Client: The target is the REM-1 domain of human Rhophilin-1: DSLTQIQCGQLQSRRAQIHQQIDKELQMRTGAENLYRATSNNRVRETVALELSYVNSNLQLLKEELEELSGGVDP

My starting nanobody is: EVQVVESGGGLVQPGGSLRLSCAASGFTSEFSKYRMAWYRQAPGNQHERVAIIRVDGTIKYPDSVKGRFTISRDNAKNTGYLQMNSLKSEDTAVYYCARLDISRRTGELILYWGQGTQVTVSS

Predicted structure:
Amino acid sequence: DSLTQIQCGQLQSRRAQIHQQIDKELQMRTGAENLYRATSNNRVRETVALELSYVNSNLQLLKEELEELSGGVDP
Amino acid sequence: EVQVVESGGGLVQPGGSLRLSCAASGFTSEFSKYRMAWYRQAPGNQHERVAIIRVDGTIKYPDSVKGRFTISRDNAKNTGYLQMNSLKSEDTAVYYCARLDISRRTGELILYWGQGTQVTVSS
Repeated sequence: DSLTQIQCGQLQSRRAQIHQQIDKELQMRTGAENLYRATSNNRVRETVALELSYVNSNLQLLKEELEELSGGVDP
Repeated sequence: EVQVVESGGGLVQPGGSLRLSCAASGFTSEFSKYRMAWYRQAPGNQHERVAIIRVDGTIKYPDSVKGRFTISRDNAKNTGYLQMNSLKSEDTAVYYCARLDISRRTGELILYWGQGTQVTVSS
């Protein structure tokens, strides 16, 4: 019901915003993975591992939001 | 500035129960259009999502906690909850509240995470 006539016109913009956010998270993941493997400092490695865990969780939430928009509104 | 703060963690024996809270403060005018999720992280593991409630009220749980955990929210108090029953030692983790807000101006999804609350299930 909340995805009625007014929101149908906005679904493409919302999908684009989610894709942009996913792209940002993927770039952060790549940077974090590179730093994780390049560093010899265990404290830095632990910090990066935590950041990576947040990035992966963000990706999970964003990808599911994208799938829900695709599966729930426009076949 | 928006902040989310978890509370309600602690030490509990197997089979016990805890109720976690996730309170939001700061900029709150858009909360009726957000999603809320609970994640947990044990040392050496990635975050595992244990519950999500969507804008439309749809709720999902993974099989690992289904039937034992219940997510809810009170939009008037800007607070979400995770009721955890029948706790097991494998539920030991830091539990994080994550909220997804939608900017009215840009339509951008904005993610907010708390600092976490420790849950320890030990005999």

Where do they meet?

Consultant: On a helical face of the target, with a hydrophobic patch around I18 and L61, flanked by S53 and Y54 on one side and acidic E64, E65 and E68 on the other. Numbering is sequential along each chain. Every structure and binding effect here is a computational prediction, not a measurement.

Client: For the first round, tell me if L100->V with E108->N in the nanobody compromises binding.

Consultant: No, predicted binding is intact, and the start remains the current lead. In CDR3, V100 packs against target L61, which leucine only grazed, and N108 trades a brush with target Q17 for packing on Q21. Lost packing by binder Y39 and L109 may offset this.

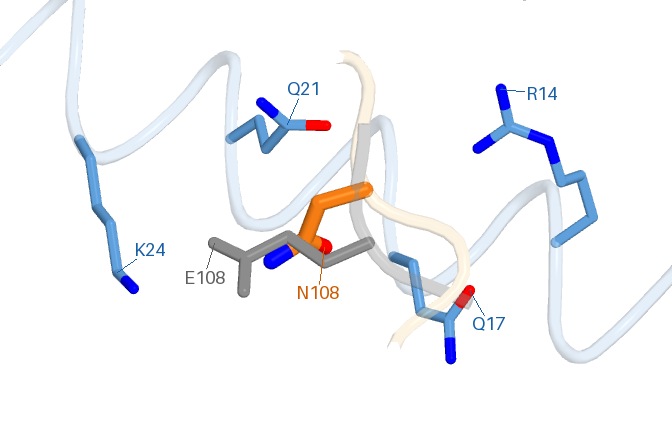
E108->N, old side chain gray and new orange, with target R14, Q17, Q21 and K24 in blue. Only one of the repeated predictions is pictured each time, with dashes for its possible hydrogen bonds; a bond that most other predictions lack is treated as absent in the text.

Client: Is binding diminished with A37->I, A98->Y, L100->W and G107->H?

Consultant: No, it is predicted to be undiminished, though nothing is kept. Binder A37, A98 and L100 lightly touched target L61, and G107 target Q17. The bulkier variant cannot be placed reliably, so contacts don't explain the tie.

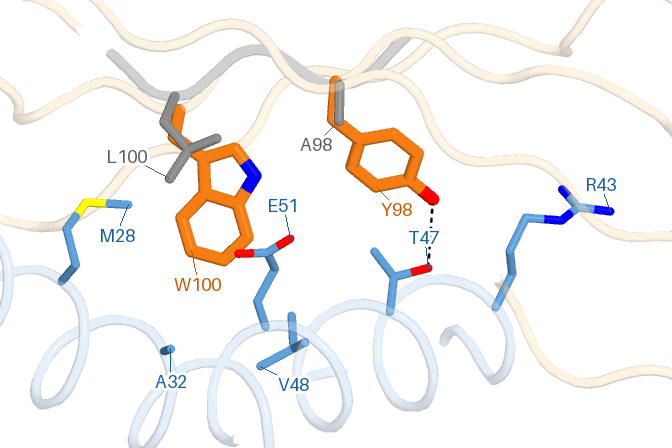
L100->W and A98->Y near target M28, T47 and E51, with the old binder overlaid on the new pose.

Client: Judge A37->W with A98->Y: does binding drop?

Consultant: Yes, predicted binding drops. Both alanines sat beside target L61, where two aromatic rings may not fit, though the new pose is uncertain.

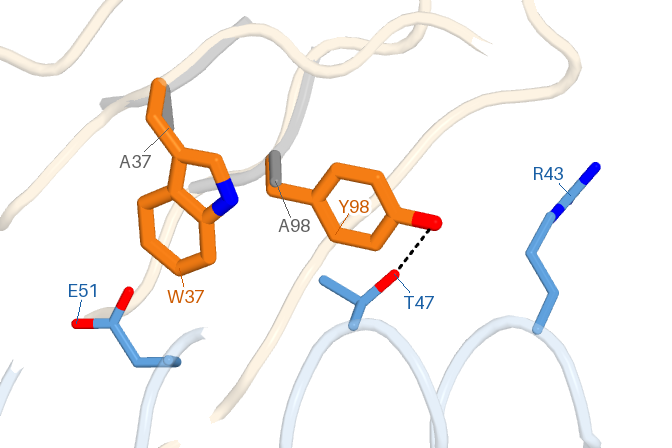
A37->W and A98->Y near target R43, T47 and E51, overlaid in the new pose.

Client: Label I102->L with E108->R as gain, loss or neutral.

Consultant: Neutral, as modelled. L102 rests on target T4 and R14, where isoleucine just brushed R14, and position 108 stays peripheral. Binder R54 loses its salt bridge to target E68, perhaps cancelling the benefit.

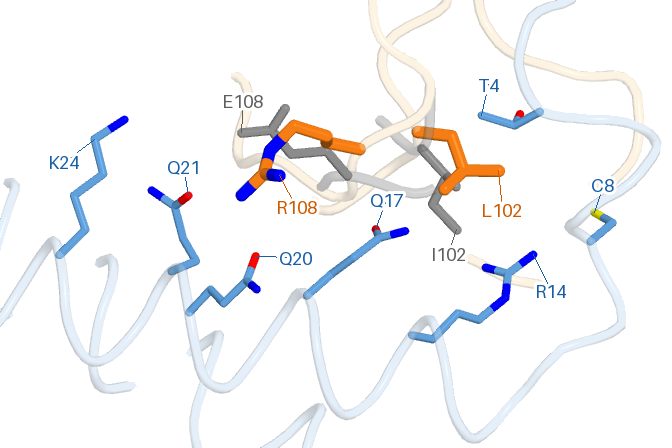
I102->L and E108->R with target T4, R14, Q17 and Q21.

Client: Tell me if R54->Y with L111->T compromises binding.

Consultant: Yes, predicted binding is compromised. Tyrosine cannot supply CDR2's salt bridge to target E68, and threonine shortens a CDR3 side chain that covered target N58 and L61. No dependable pose emerges, and neither can be blamed alone.

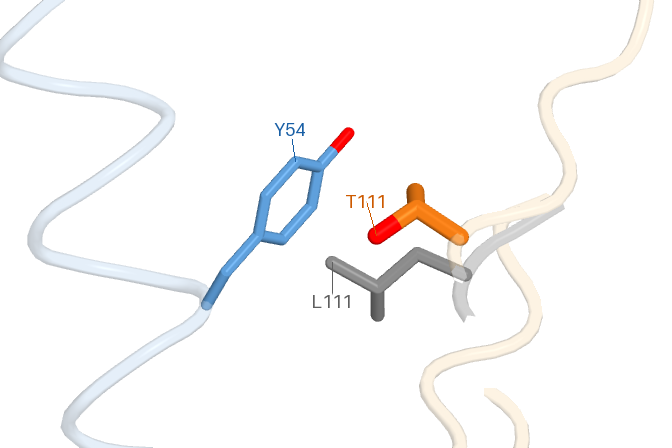
L111->T near target Y54, overlaid in the new pose.

Client: Is binding diminished with K60->R and L111->S?

Consultant: No, it is slightly enhanced in the prediction, making this the current lead. Position 60 in CDR2 has no steady contact either way, and S111 gives up leucine's packing, merely grazing target N58. The pose shifts, bringing binder I102 onto target L61 and E65, which may compensate.

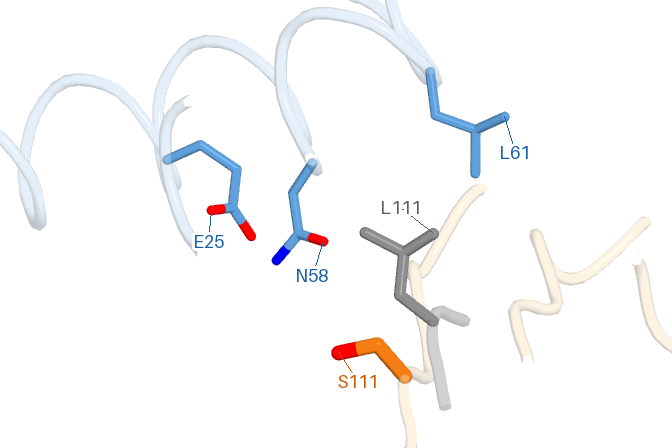
L111->S with target E25, N58 and L61.

Client: Judge R35->H: does binding drop?

Consultant: No, computed binding holds steady, and R35 stays. This CDR1 arginine lay against target L61 and formed a salt bridge with E65. Histidine packs on and hydrogen-bonds to that glutamate, apparently a fair exchange.

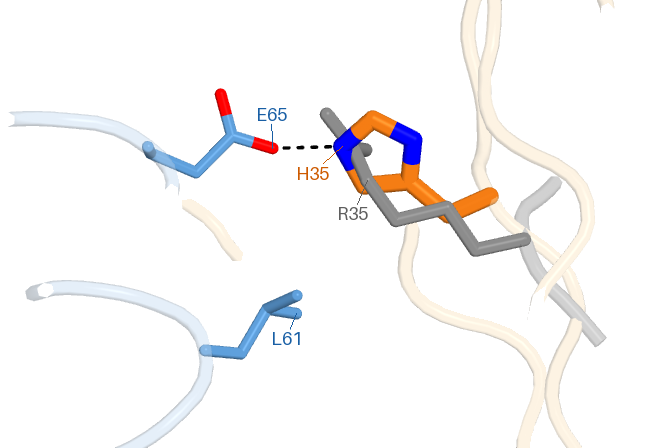
R35->H with target L61 and E65.

Client: Is L109->V a gain, a loss or neutral?

Consultant: A large predicted gain, and it becomes the current lead. The CDR3 leucine contacted target Q21, N58 and L62; valine exchanges Q21 for L61. Its compact, branched shape probably seats better on the hydrophobic patch. Framework Y39 and Q46 also gain hydrogen bonds to target S57 and N56.

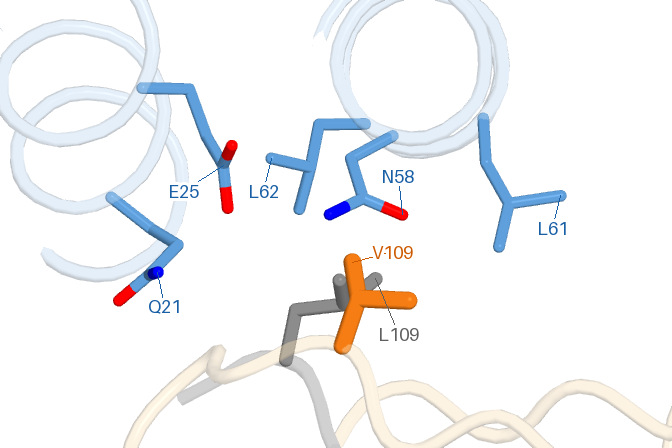
L109->V with target Q21, N58, L61 and L62.

Client: Tell me if I102->F compromises binding.

Consultant: Yes, modelled binding is weaker. Phenylalanine keeps the packing on target L61, L62 and E65 but loses a backbone hydrogen bond to target R14. The ring may displace CDR3 in this setting.

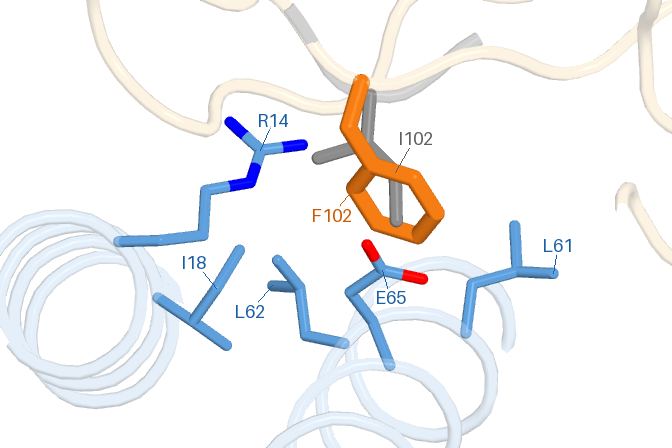
I102->F with target R14, L61, L62 and E65.

Client: Is binding diminished with K33->Y and E108->R?

Consultant: No, it is predicted to be about the same, so neither is adopted. Position 33 in CDR1 makes no lasting contact, and either residue at 108 only skims target Q21.

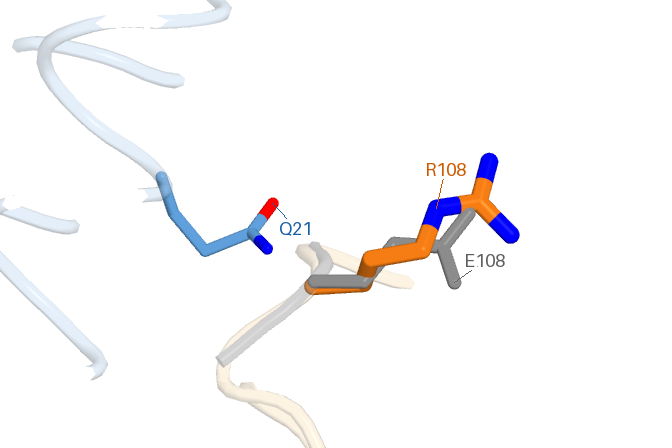
E108->R with target Q21.

Client: Judge I52->L, R104->H, R105->N and G107->Q together: does binding drop?

Consultant: Yes, predicted binding drops sharply, with no reliable pose. Binder I52 brushed target L61, while R104 and R105 made backbone hydrogen bonds to target R14 and Q17. G107 lay close to target I18 and its neighbours, so glutamine might crowd them, but no single cause is isolated.

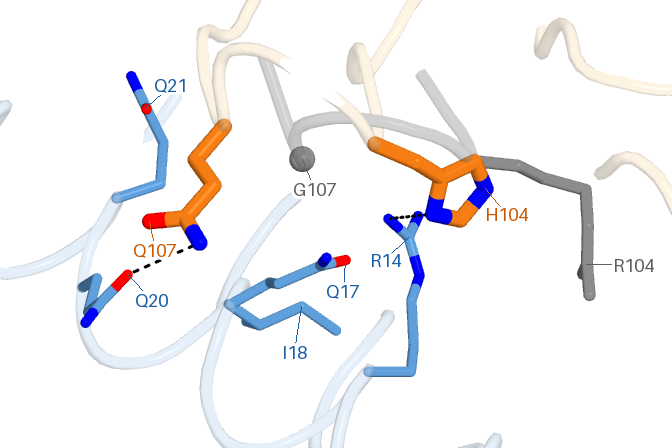
G107->Q and R104->H with target R14, Q17, I18 and Q21.

Client: Label E30->D, T58->S, I102->L and R104->D: gain, loss or neutral?

Consultant: A computed loss, which the contacts hardly explain. Binder positions 30 and 58 remain off the interface, and 102 and 104 keep their partners. Added negative charge facing an acidic target may matter, as may binder H47's lost backbone hydrogen bond to target S53.

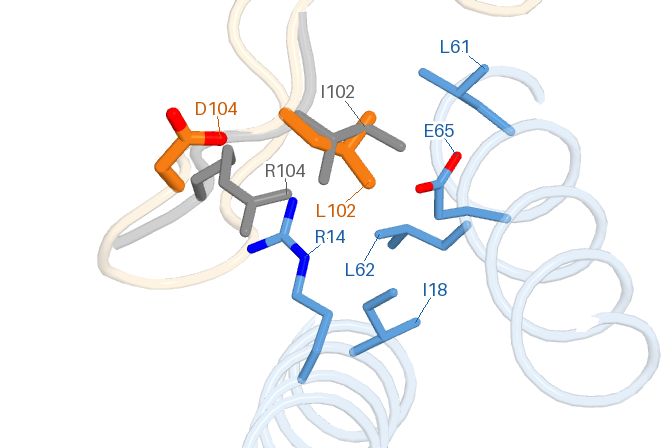
I102->L and R104->D with target R14, L61, L62 and E65.

Client: Tell me if R54->N, R105->Y, T106->W and G107->L compromise binding.

Consultant: Yes, severely, by prediction. N54 lacks the charge that paired with target E68, and bulky hydrophobic groups enter a CDR3 stretch that ran along target Q17 and Q21. Either could hurt; the pose is too uncertain to say.

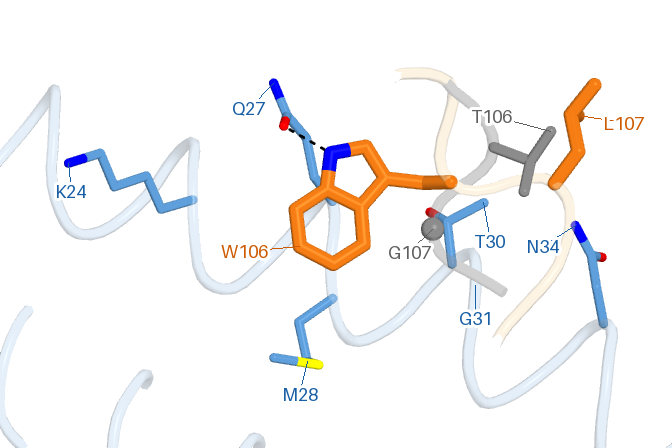
T106->W and G107->L near target K24, Q27 and M28, overlaid in the new pose.

Client: Is binding diminished with K33->Y alone?

Consultant: No, expected binding is undiminished, and the current lead stands. Neither side chain steadily reaches the target, though binder Y39 and H47 shed some contacts.

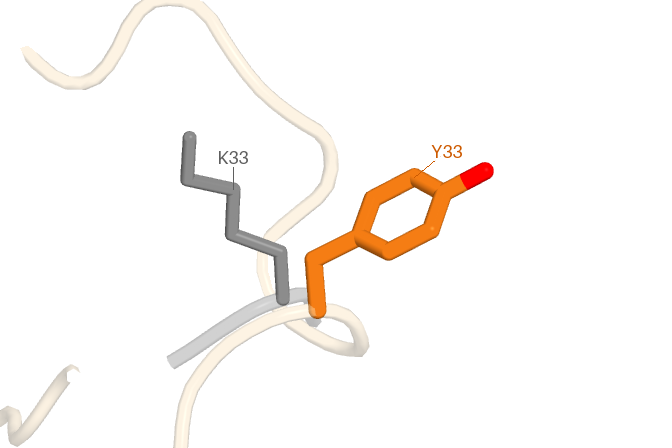
K33->Y, with no target residue close enough to draw.

Client: Judge K33->Y, R54->K, I102->F and S111->L: does binding drop?

Consultant: No, predicted binding climbs slightly, and all four enter the current lead. In a shifted pose, Y33 grazes target R14, K54 keeps the salt bridge to target E68, and the restored L111 packs on target N58 and L62, where serine had no steady contact. F102 leaves target L61 and L62 for R14 and I18, retaining E65. Phenylalanine alone ranked worse, so its fit seems to depend on context.

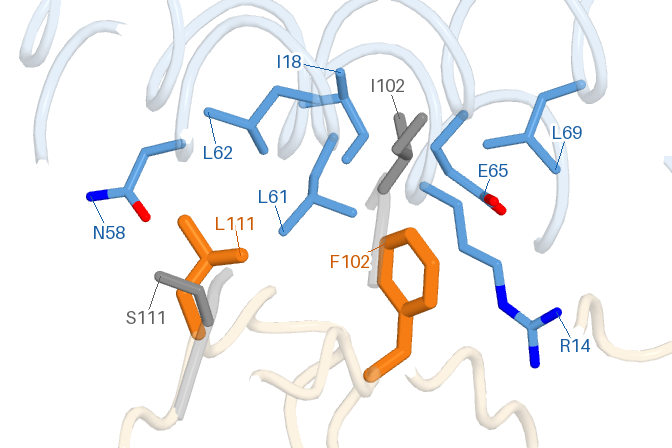
I102->F and S111->L with target R14, I18, N58 and L62, overlaid in the new pose.

Client: Label E108->Q: gain, loss or neutral?

Consultant: A large predicted loss, without a trustworthy pose. Glutamate only brushed target Q17, and earlier variants tolerated asparagine or arginine here, so the contacts offer no explanation.

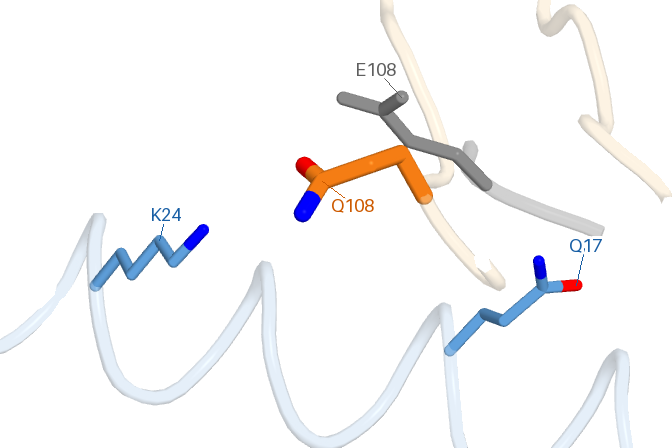
E108->Q with target Q17 and K24.

Client: Tell me if R35->K with A98->V compromises binding.

Consultant: It doesn't; predicted binding strengthens slightly, giving a new current lead. K35 preserves the salt bridges to target E65 and E68, and V98, like alanine, just reaches target L61. Binder V109 gains a backbone hydrogen bond to target Q21 and packing on L62, which may account for the edge.

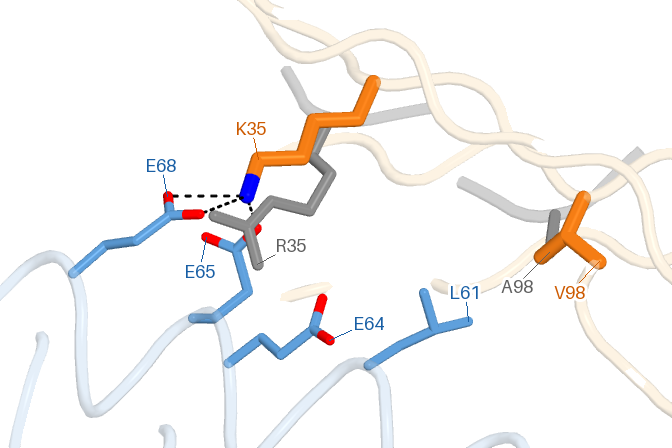
R35->K and A98->V with target L61, E65 and E68.

Client: Is binding diminished by the reversal K35->R?

Consultant: No, it is computed to be undiminished, and K35 stays. Arginine still pairs with target E65 but loses E68 and approaches the target's like-charged R14. Either basic residue seems to serve.

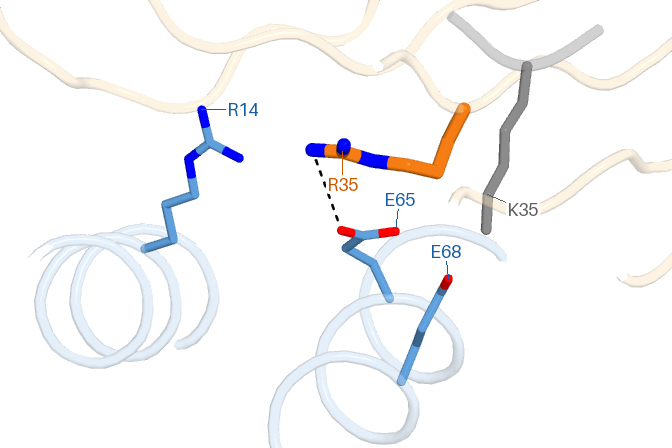
K35->R with target R14, E65 and E68.

Client: Judge K35->R with V55->S: does binding drop?

Consultant: No, modelled binding holds steady this round, and neither is kept. R35 bridges target E65 and E68 without lysine's packing on E65, while position 55 in CDR2 has no steady contact before or after.

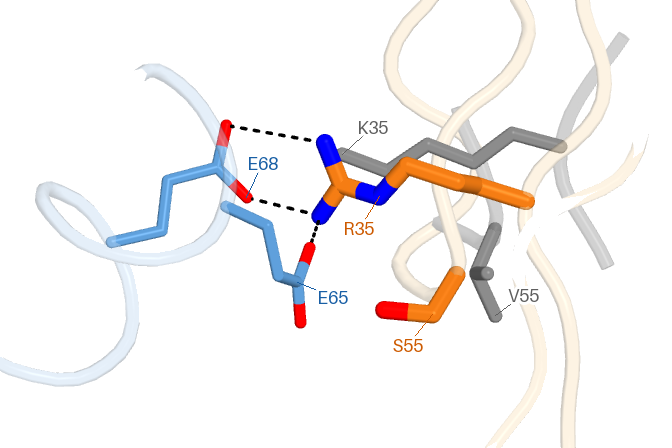
K35->R and V55->S with target E65 and E68.

Client: Which design ranks highest overall?

Consultant: The one carrying K33->Y, R35->K, R54->K, K60->R, A98->V, I102->F and L109->V: EVQVVESGGGLVQPGGSLRLSCAASGFTSEFSYYKMAWYRQAPGNQHERVAIIKVDGTIRYPDSVKGRFTISRDNAKNTGYLQMNSLKSEDTAVYYCVRLDFSRRTGEVILYWGQGTQVTVSS

Its predicted binding is far better than the start's, and its interface is modelled with moderate confidence.

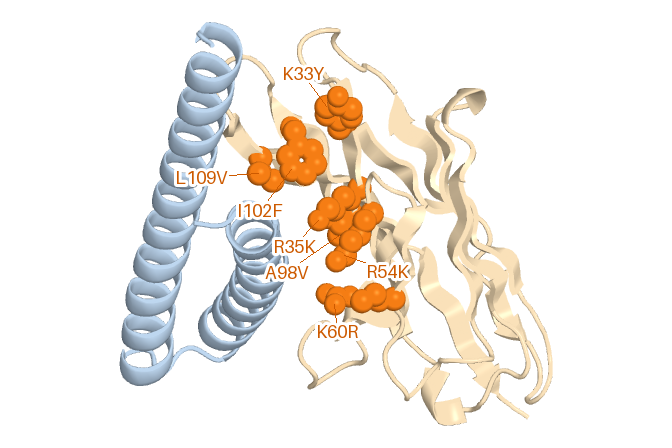
The final complex, target pale blue and binder pale orange, with side chains that differ from the start as orange spheres.

Client: What does this target want from a binder?

Consultant: The predictions favor a hydrophobic CDR3 over target I18, L61 and L62. Compact V109 is the clearest single gain, with L100, F102 and L111 packing nearby, although serine can serve at 111.

They also favor positive charges along the acidic stretch: binder K35 or R35 against target E65, K54 or R54 against target E68, and R49 against target E64. Framework Y39, H47 and W113 add ring packing and hydrogen bonds from target S53 to L61.

They disfavor large aromatics at both binder 37 and 98, and glutamine at 108. Variants that removed the charge at 54 or rewrote several of positions 104 to 107 also ranked lower, though those substitutions always came in groups.